The target was small nuclear ribonucleoprotein Sm D2.

Target sequence: MSDPKIQELLTKPRSDLTEYEIAQLEEHEFSAGPLSILQTAVRSHIQVLISIRNNRKLLARVKAFDRHCNMVLENVKEMWTETPRLANGKKGRPVNKDRFISKMFLRGDSVILVLLS

Starting nanobody, numbered sequentially along its chain: QVQLVESGGGLVQAGGSLRLSCAASGSTSRIAVIGWYRQAPGKERELVAAIFFSDGSTYYADSVKGRFTISRDNAKNTVYLQMNSLKPEDTAVYYCAAVYGLFYDYYWGQGTQVTVSS

Backbone model:
């Protein structure tokens, strides 16, 4: 249920808002809006599963994020699947691979999906 | 827009198997991921397995890897969770969730109880 103060602030033009009021709206955006999954992950130290455009998945802790889904990630398990080519030219069995990255920056434009894990 | 109905839960002895079903109806064409979550009493809901519709790739939590298999029916409106070698710690309400796009359009089923007795 939205805070009556927040509803009042949303009716005002941005030019009529103080810095404090802008901060209140920003907190609401990250608490109630579509980015709330990332705010939850940061505040509750919950890992997220991120699908990214290069067919890799990241299991990671979100340290920080912004409104464009740019993220600073820690303790990253990067996961992907490789299909080797055999000597006879046929595809072998897919092999699941992973690696660990202690800290990384992820551009939001690479993100397909974010799930709480 | 999307309705999810879970089935297949029940009581089973440790070491046994169950197969959960998640039947989706309504506006299903835009679903990006179906995931299975579980919530044990006094614990937070956690992601157990997911299947990504774009490429059929899957994810499993470490606690279930090797024992659980998520799969998708050829009709593409039903997702299954095959649970083998069940343990008492797998006892929970299991929920399926359909996820659309980047920004958290989750649709949840009502949940199905799985109880594993020792």
């Amino acid at each position: 249920m939205s805070d009556p103060k927040i509803q009042e602030l949303l009716t005002k033009p941005r030019s009529d808002l103080t810095e404090y009021e802008i901060a209140q709206l920003e907190e609401h955006e990250f608490s109630a809006g579509p980015l709330s999954i990332l705010q939850t992950a940061v505040r509750s130290h919950i890992q997220v599963l991120i699908s990214i455009r290069n067919n890799r998945k990241l299991l990671a802790r979100v340290k920080a994020f912004d409104r464009h889904c740019n993220m600073v990630l820690e303790n990253v398990k990067e996961m992907w699947t490789e299909t080797p080519r055999l000597a006879n030219g046929k595809k072998g069995r897919p092999v699941n691979k992973d690696r660990f990255i202690s800290k990384m920056f992820l551009r939001g434009d690479s993100v397909i999906l974010v799930l709480l894990s | 827009q999307v309705q999810l109905v879970e089935s297949g839960g029940g009581l089973v002895q440790a070491g046994g198997s169950l197969r959960l079903s998640c039947a989706a109806s309504g506006s299903t064409s835009r679903i990006a991921v179906i995931g299975w979550y579980r919530q044990a009493p006094g614990k937070e809901r956690e992601l157990v397995a997911a299947i990504f519709f774009s490429d059929g790739s899957t994810y499993y939590a470490d606690s279930v890897k090797g024992r659980f298999t998520i799969s998708r029916d050829n009709a593409k409106n039903t997702v299954y969770l095959q649970m083998n070698s069940l343990k008492p710690e797998d006892t929970a309400v299991y929920y399926c969730a359909a996820v659309y796009g980047l920004f958290y359009d989750y649709y949840w089923g009502q949940g199905t109880q799985v109880t594993v007795s020792s």

All structures and binding outcomes described here were predicted by computation, not measured.

## Candidate 1: Y59M

The first swap, Y59M, replaced a CDR2 tyrosine that rested against target L49 and M79. Far weaker binding was computed than for the starting design, which remained the baseline. The variant had no reliable pose, but flexible methionine was probably a poor substitute for the broad ring.

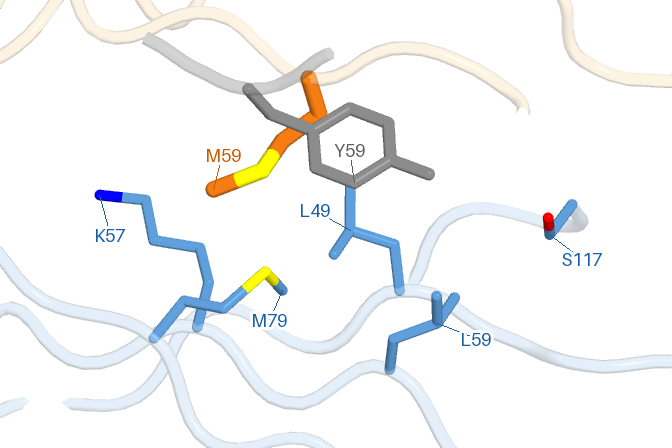
Y59M is shown with the old side chain in gray, the new one in orange, and target residues including L49 and M79 in blue. Throughout, dashed lines are the polar contacts of just the one model drawn; the text follows the consensus of the predictions, so the two can differ.

## Candidate 2: F52K

F52K put lysine in place of a CDR2 ring that contacted target L49, S51, K57 and L113. This variant was predicted to perform far worse than the baseline. No convincing complex emerged, plausibly because a positive charge suited neither the target's leucines nor its K57.

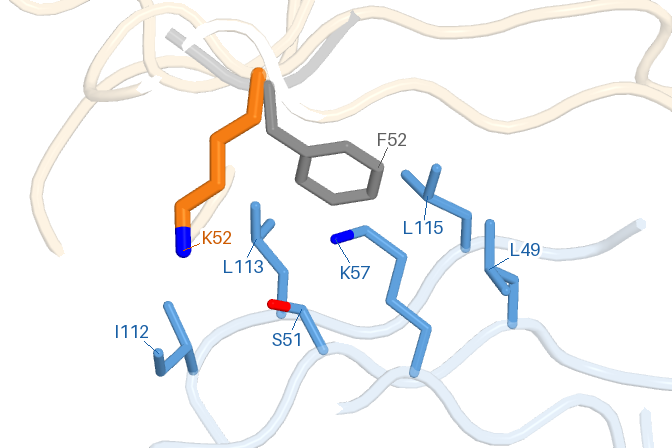
F52K is overlaid on the earlier pose beside target L49, S51, K57 and L113.

## Candidate 3: F103T+Y104W

F103T+Y104W changed two CDR3 residues: F103 had touched target P34, L35 and C69, and Y104 had touched I37. Our model estimated that the pair boosted binding, and it became the baseline. T103 only grazed target P34, whereas W104 spread across P34, I37 and V111 through V114, hydrogen bonding to the I112 backbone. The larger ring seemed to bridge the target's helix and strand, although neither swap was tested alone.

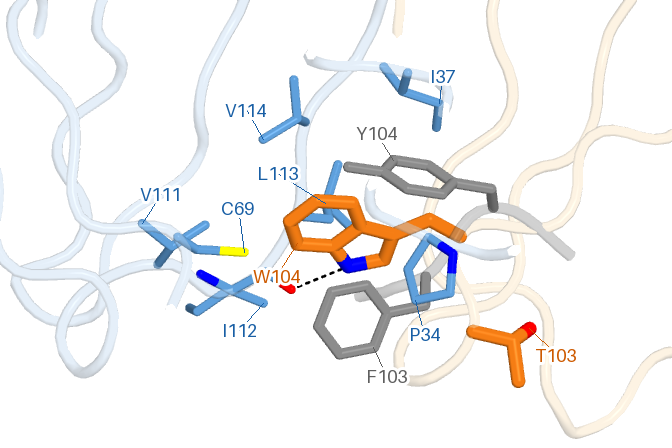
F103T+Y104W is shown with target P34, I37, C69 and V111 through V114.

## Candidate 4: Y106Q

Y106Q replaced a CDR3 tyrosine that now lay against target I37 and L115 and hydrogen bonded to the L116 backbone. The result was predicted to be a better binder and was carried forward. Q106 merely brushed target I37 and L116, so contacts did not explain the gain; perhaps a slimmer residue fitted better alongside the new tryptophan.

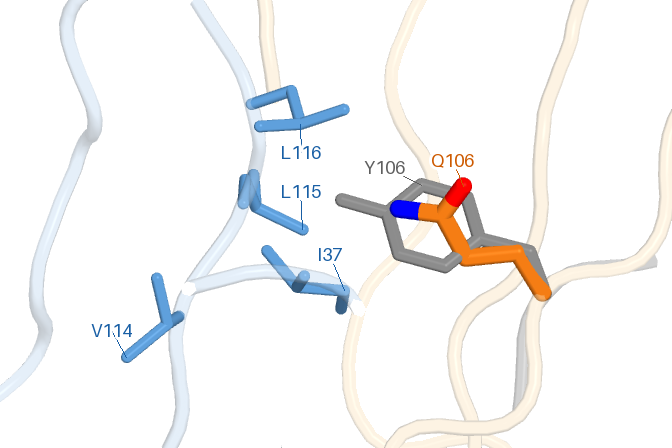
Y106Q is shown with target I37, V114, L115 and L116.

## Candidate 5: A32G

A32G removed a methyl group from a CDR1 residue in faint contact with target L113. Carrying it, the binder was expected to be about as strong as the baseline, which stood. The faint contact persisted, and a backbone hydrogen bond between binder L47 and target S117 disappeared at no evident cost.

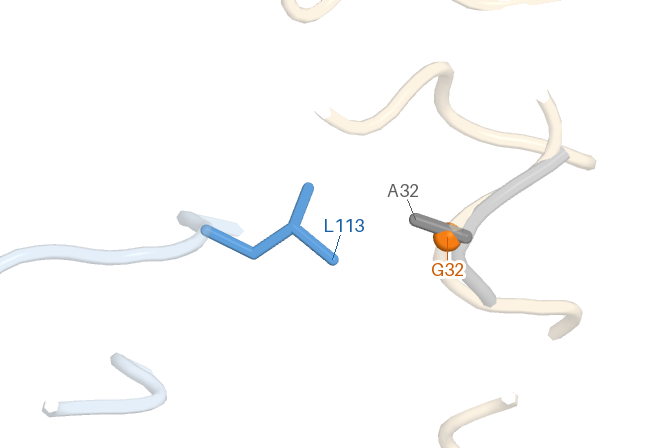
A32G is shown beside target L113.

## Candidate 6: A32G+G56D

A32G+G56D paired the same swap near target L113 with one at G56, a CDR2 residue lacking any steady target contact. The predicted effect was roughly neutral, and neither swap was kept. D56 also found no lasting partner. Binder D55 gained a salt bridge to target K57, perhaps too exposed to water to add much.

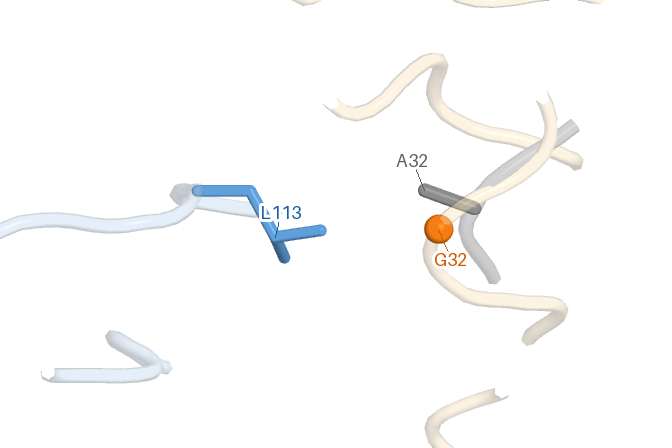
The A32G swap of this pair is shown with target L113.

## Candidate 7: S57K+W104R

S57K+W104R altered CDR2 S57, which hydrogen bonded to target K57, and W104, which contacted target I37, C69, V111, L113, V114 and the I112 backbone. Much weaker binding was computed, and the pair was dropped. With no dependable pose, the cause remained uncertain: lysine may have repelled target K57, and arginine may have brought charge into a nonpolar patch.

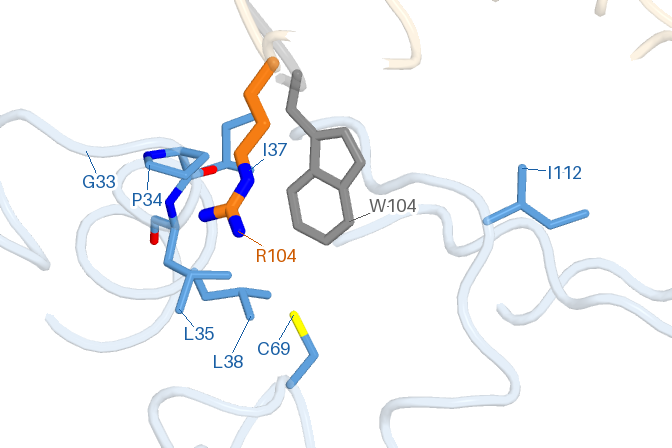
W104R is overlaid on the earlier pose near target P34, I37, C69 and I112.

## Candidate 8: V33D

V33D introduced an acid where a CDR1 valine met target L113 and L115. In the prediction, the variant performed far worse than the baseline and was discarded. It could not be placed reliably, probably because the leucines offered a carboxylate nothing in exchange for the water it would shed.

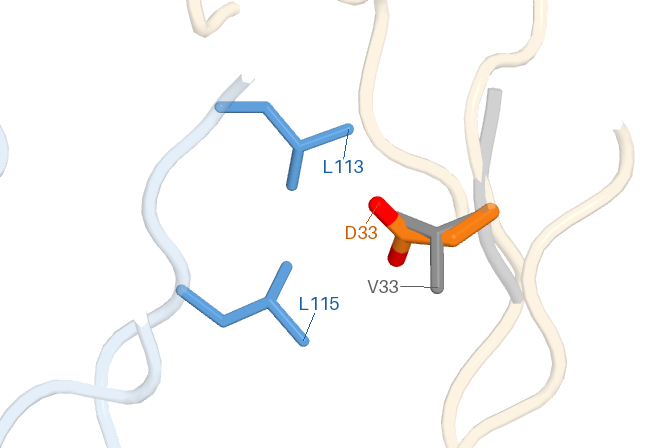
V33D is overlaid on the earlier pose beside target L113 and L115.

## Candidate 9: G101A

G101A added a methyl group to a CDR3 glycine that skimmed target I112. Our model estimated that binding hardly changed, so the baseline stayed. A101 made no persistent contact, suggesting that the original touch had mattered little.

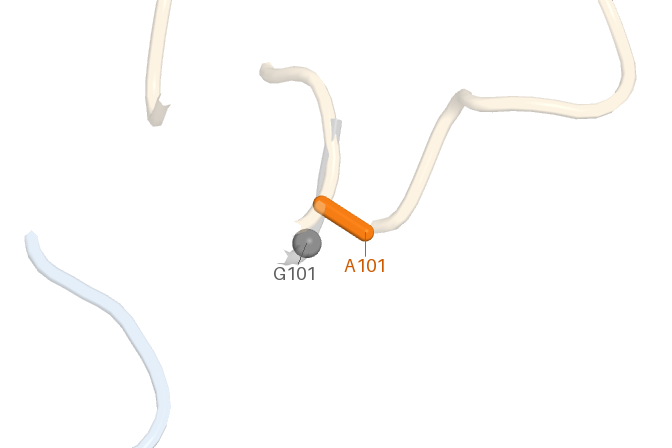
G101A is shown with no target residue near enough to be drawn.

## Candidate 10: F52V

F52V substituted a small branched side chain for the ring lying on target L49, S51, K57 and L113. The prediction marked it as a much worse binder, and F52 was retained. No settled pose was found. Valine was nonpolar but presumably too short to span those residues.

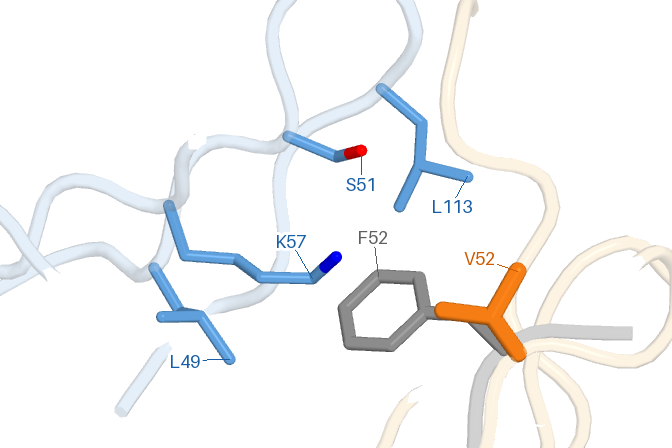
F52V is overlaid on the earlier pose with target L49, S51, K57 and L113.

## Candidate 11: F52Y

F52Y added only a hydroxyl to that ring, amid the same four target residues. With tyrosine, the nanobody was expected to bind far more weakly than the baseline, which again stood. There was no trustworthy complex to inspect, but the site may have lacked either room or a hydrogen bond partner for the hydroxyl.

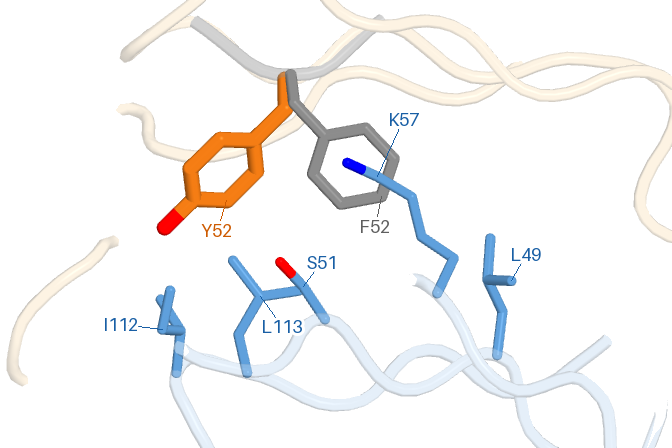
F52Y is overlaid on the earlier pose with target L49, S51, K57, I112 and L113.

## Candidate 12: V33I

V33I lengthened by one carbon the valine touching target L113 and L115. Its computed effect was strongly unfavorable, and it was set aside. The pose was uncertain, but because the side chain remained nonpolar, crowding was a likelier cause than mismatched chemistry.

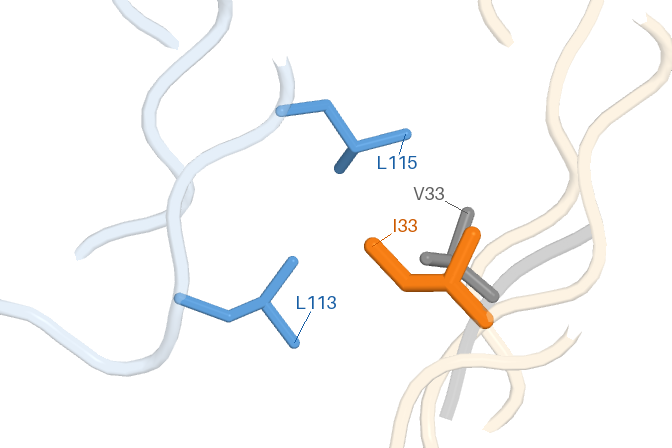
V33I is shown with target L113 and L115.

## Candidate 13: T103L

T103L enlarged the CDR3 threonine that lightly touched target P34. Far weaker binding was computed, so threonine stayed. L103 actually sat more closely against P34, leaving the loss unexplained by contacts: added packing did not guarantee a better prediction.

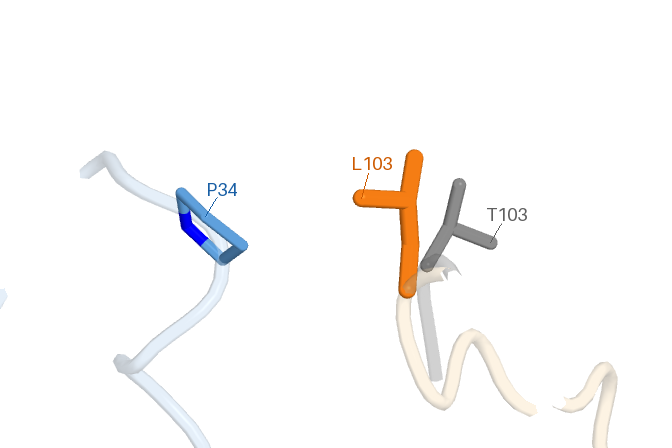
T103L is shown beside target P34.

## Candidate 14: Y59N

Y59N exchanged the tyrosine on target L49 and M79 for a short amide. The variant was predicted to fare far worse than the baseline and was not kept. Like Y59M, it yielded no reliable pose, consistent with this nonpolar surface needing a broad ring.

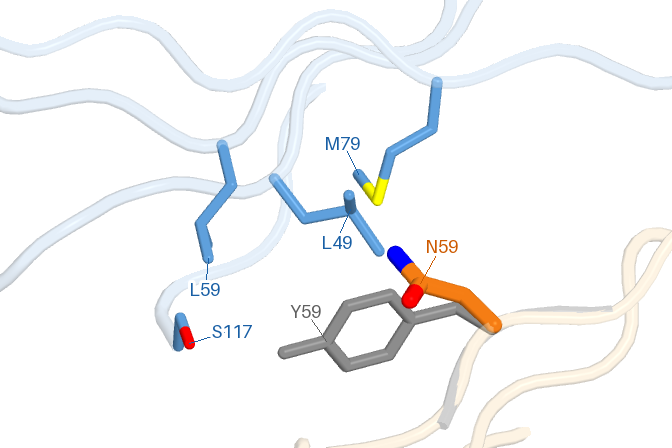
Y59N is overlaid on the earlier pose near target L49, L59, M79 and S117.

## Candidate 15: Y59N+W104M

Y59N+W104M removed both the ring on target L49 and M79 and the ring between target I37 and the strand around L113. Our model estimated that this greatly diminished binding, and the baseline held. No credible complex formed. Since Y59N alone had been enough for such a loss, the pair revealed little about M104.

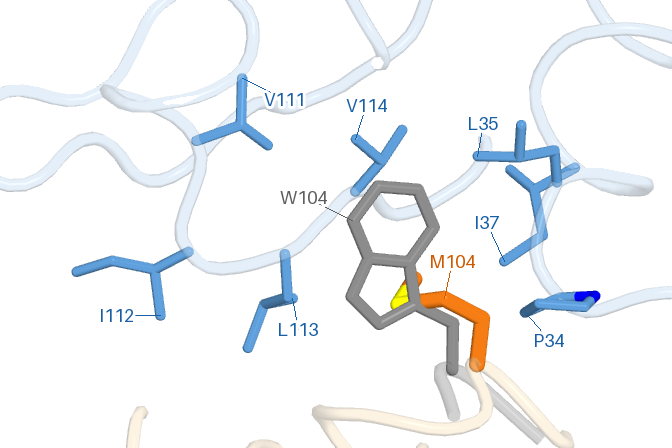
W104M is overlaid on the earlier pose among target P34, I37 and V111 through V114.

## Candidate 16: T103M+W104V

T103M+W104V replaced the threonine grazing target P34 and the tryptophan reaching from target I37 to V114. The candidate was predicted to be a far worse binder and was dropped. Its placement was unresolved. Valine could supply neither tryptophan's area nor a side-chain hydrogen bond, but after T103L, methionine also had to be suspected.

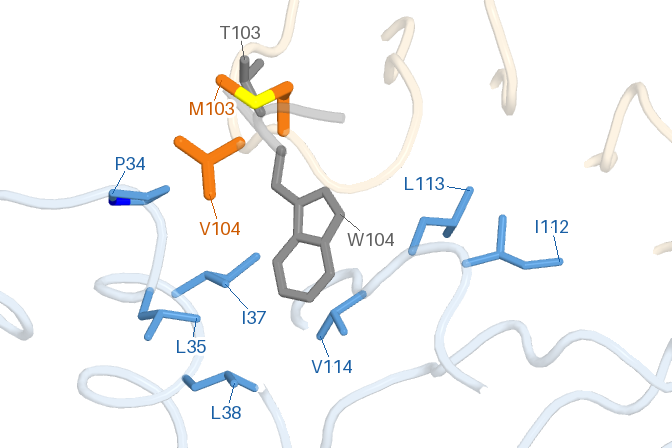
T103M+W104V is shown with target P34, I37, L38 and I112 through V114.

## Candidate 17: V33A

V33A trimmed the CDR1 valine that pressed on target L113 and L115. Carrying alanine, the nanobody was predicted to be a stronger binder and became the baseline. A33 only brushed those leucines, but binder A32 now settled against target L113, and framework Y37 against L116 and S117. Binder L47 lost its backbone hydrogen bond to target S117. Taken with V33I and V33D, this suggested that a small, uncharged residue let the surrounding surfaces fit more closely.

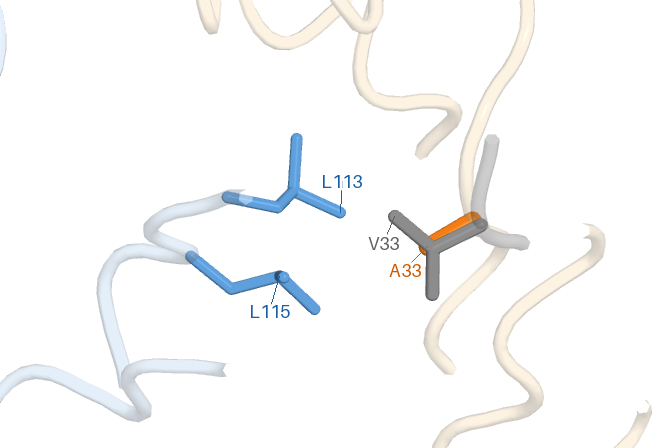
V33A is shown with target L113 and L115.

## Candidate 18: A32G

A32G was tried again, now that binder A32 rested on target L113. The modelled effect was again about neutral, and alanine stayed. G32 made only slight contact, and binder Y37 lost its packing against target L116, so neither interaction appeared essential.

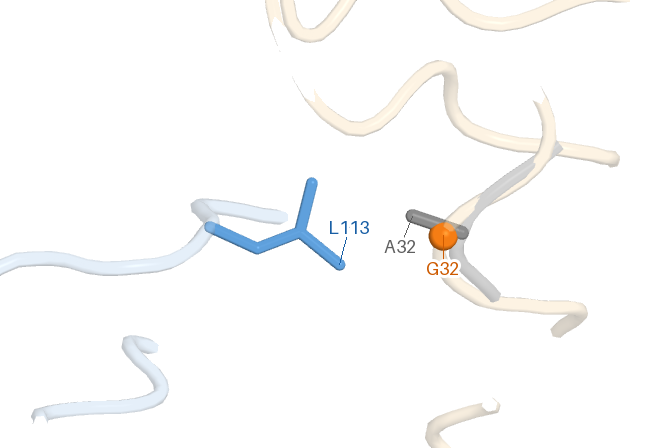
A32G is shown next to target L113.

## Candidate 19: S57V+D105L

S57V+D105L replaced the serine hydrogen bonded to target K57 and a CDR3 aspartate that skimmed target G33 and I37. Weaker binding was computed, and the baseline was kept. Binder V57 leaned on target K57, L105 met target A32, and binder D55 gained a salt bridge to K57. Losing the serine's hydrogen bond may have outweighed these additions, although the swaps were not separated.

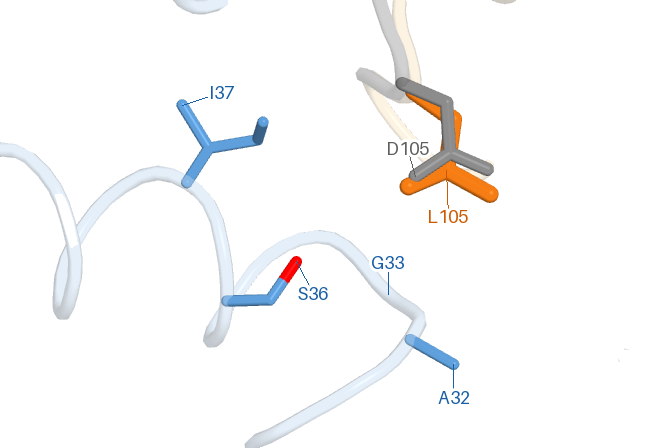
D105L is shown with target A32, G33, S36 and I37.

## What the predictions favored

The best design was candidate 17, carrying V33A+F103T+Y104W+Y106Q. It had a confidently modelled interface and was predicted to bind far better than the starting nanobody.

Final sequence: QVQLVESGGGLVQAGGSLRLSCAASGSTSRIAAIGWYRQAPGKERELVAAIFFSDGSTYYADSVKGRFTISRDNAKNTVYLQMNSLKPEDTAVYYCAAVYGLTWDQYWGQGTQVTVSS

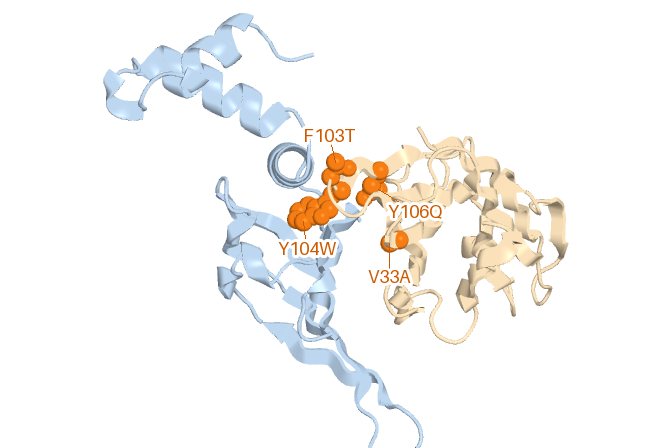
The final complex is shown with the target in pale blue, the binder in pale orange and the changed side chains as orange spheres.

The predictions favored three aromatic binder residues on a largely nonpolar target surface. F52 covered target L49, S51, K57, L113 and L115, and even tyrosine could not replace it. Y59 covered target L49 and M79. W104, introduced together with T103, linked the target's helix at P34, I37 and L38 to C69, V111, L113 and V114.

Around these rings, smaller residues were preferred: alanine at binder position 33, threonine over leucine at 103, and glutamine over tyrosine at 106. Polar contacts completed the final model, with binder Y37 and Q106 hydrogen bonding to the target L116 backbone, S57 bonding to target K57, and D62 forming a salt bridge with target K77. The swaps tried at binder positions 32, 56 and 101 mattered little.

The predictions argued against removing the three rings, placing charge against the target's leucines, or adding bulk at binder position 33. They favored broad aromatic contacts with compact neighbors that left those rings room to fit.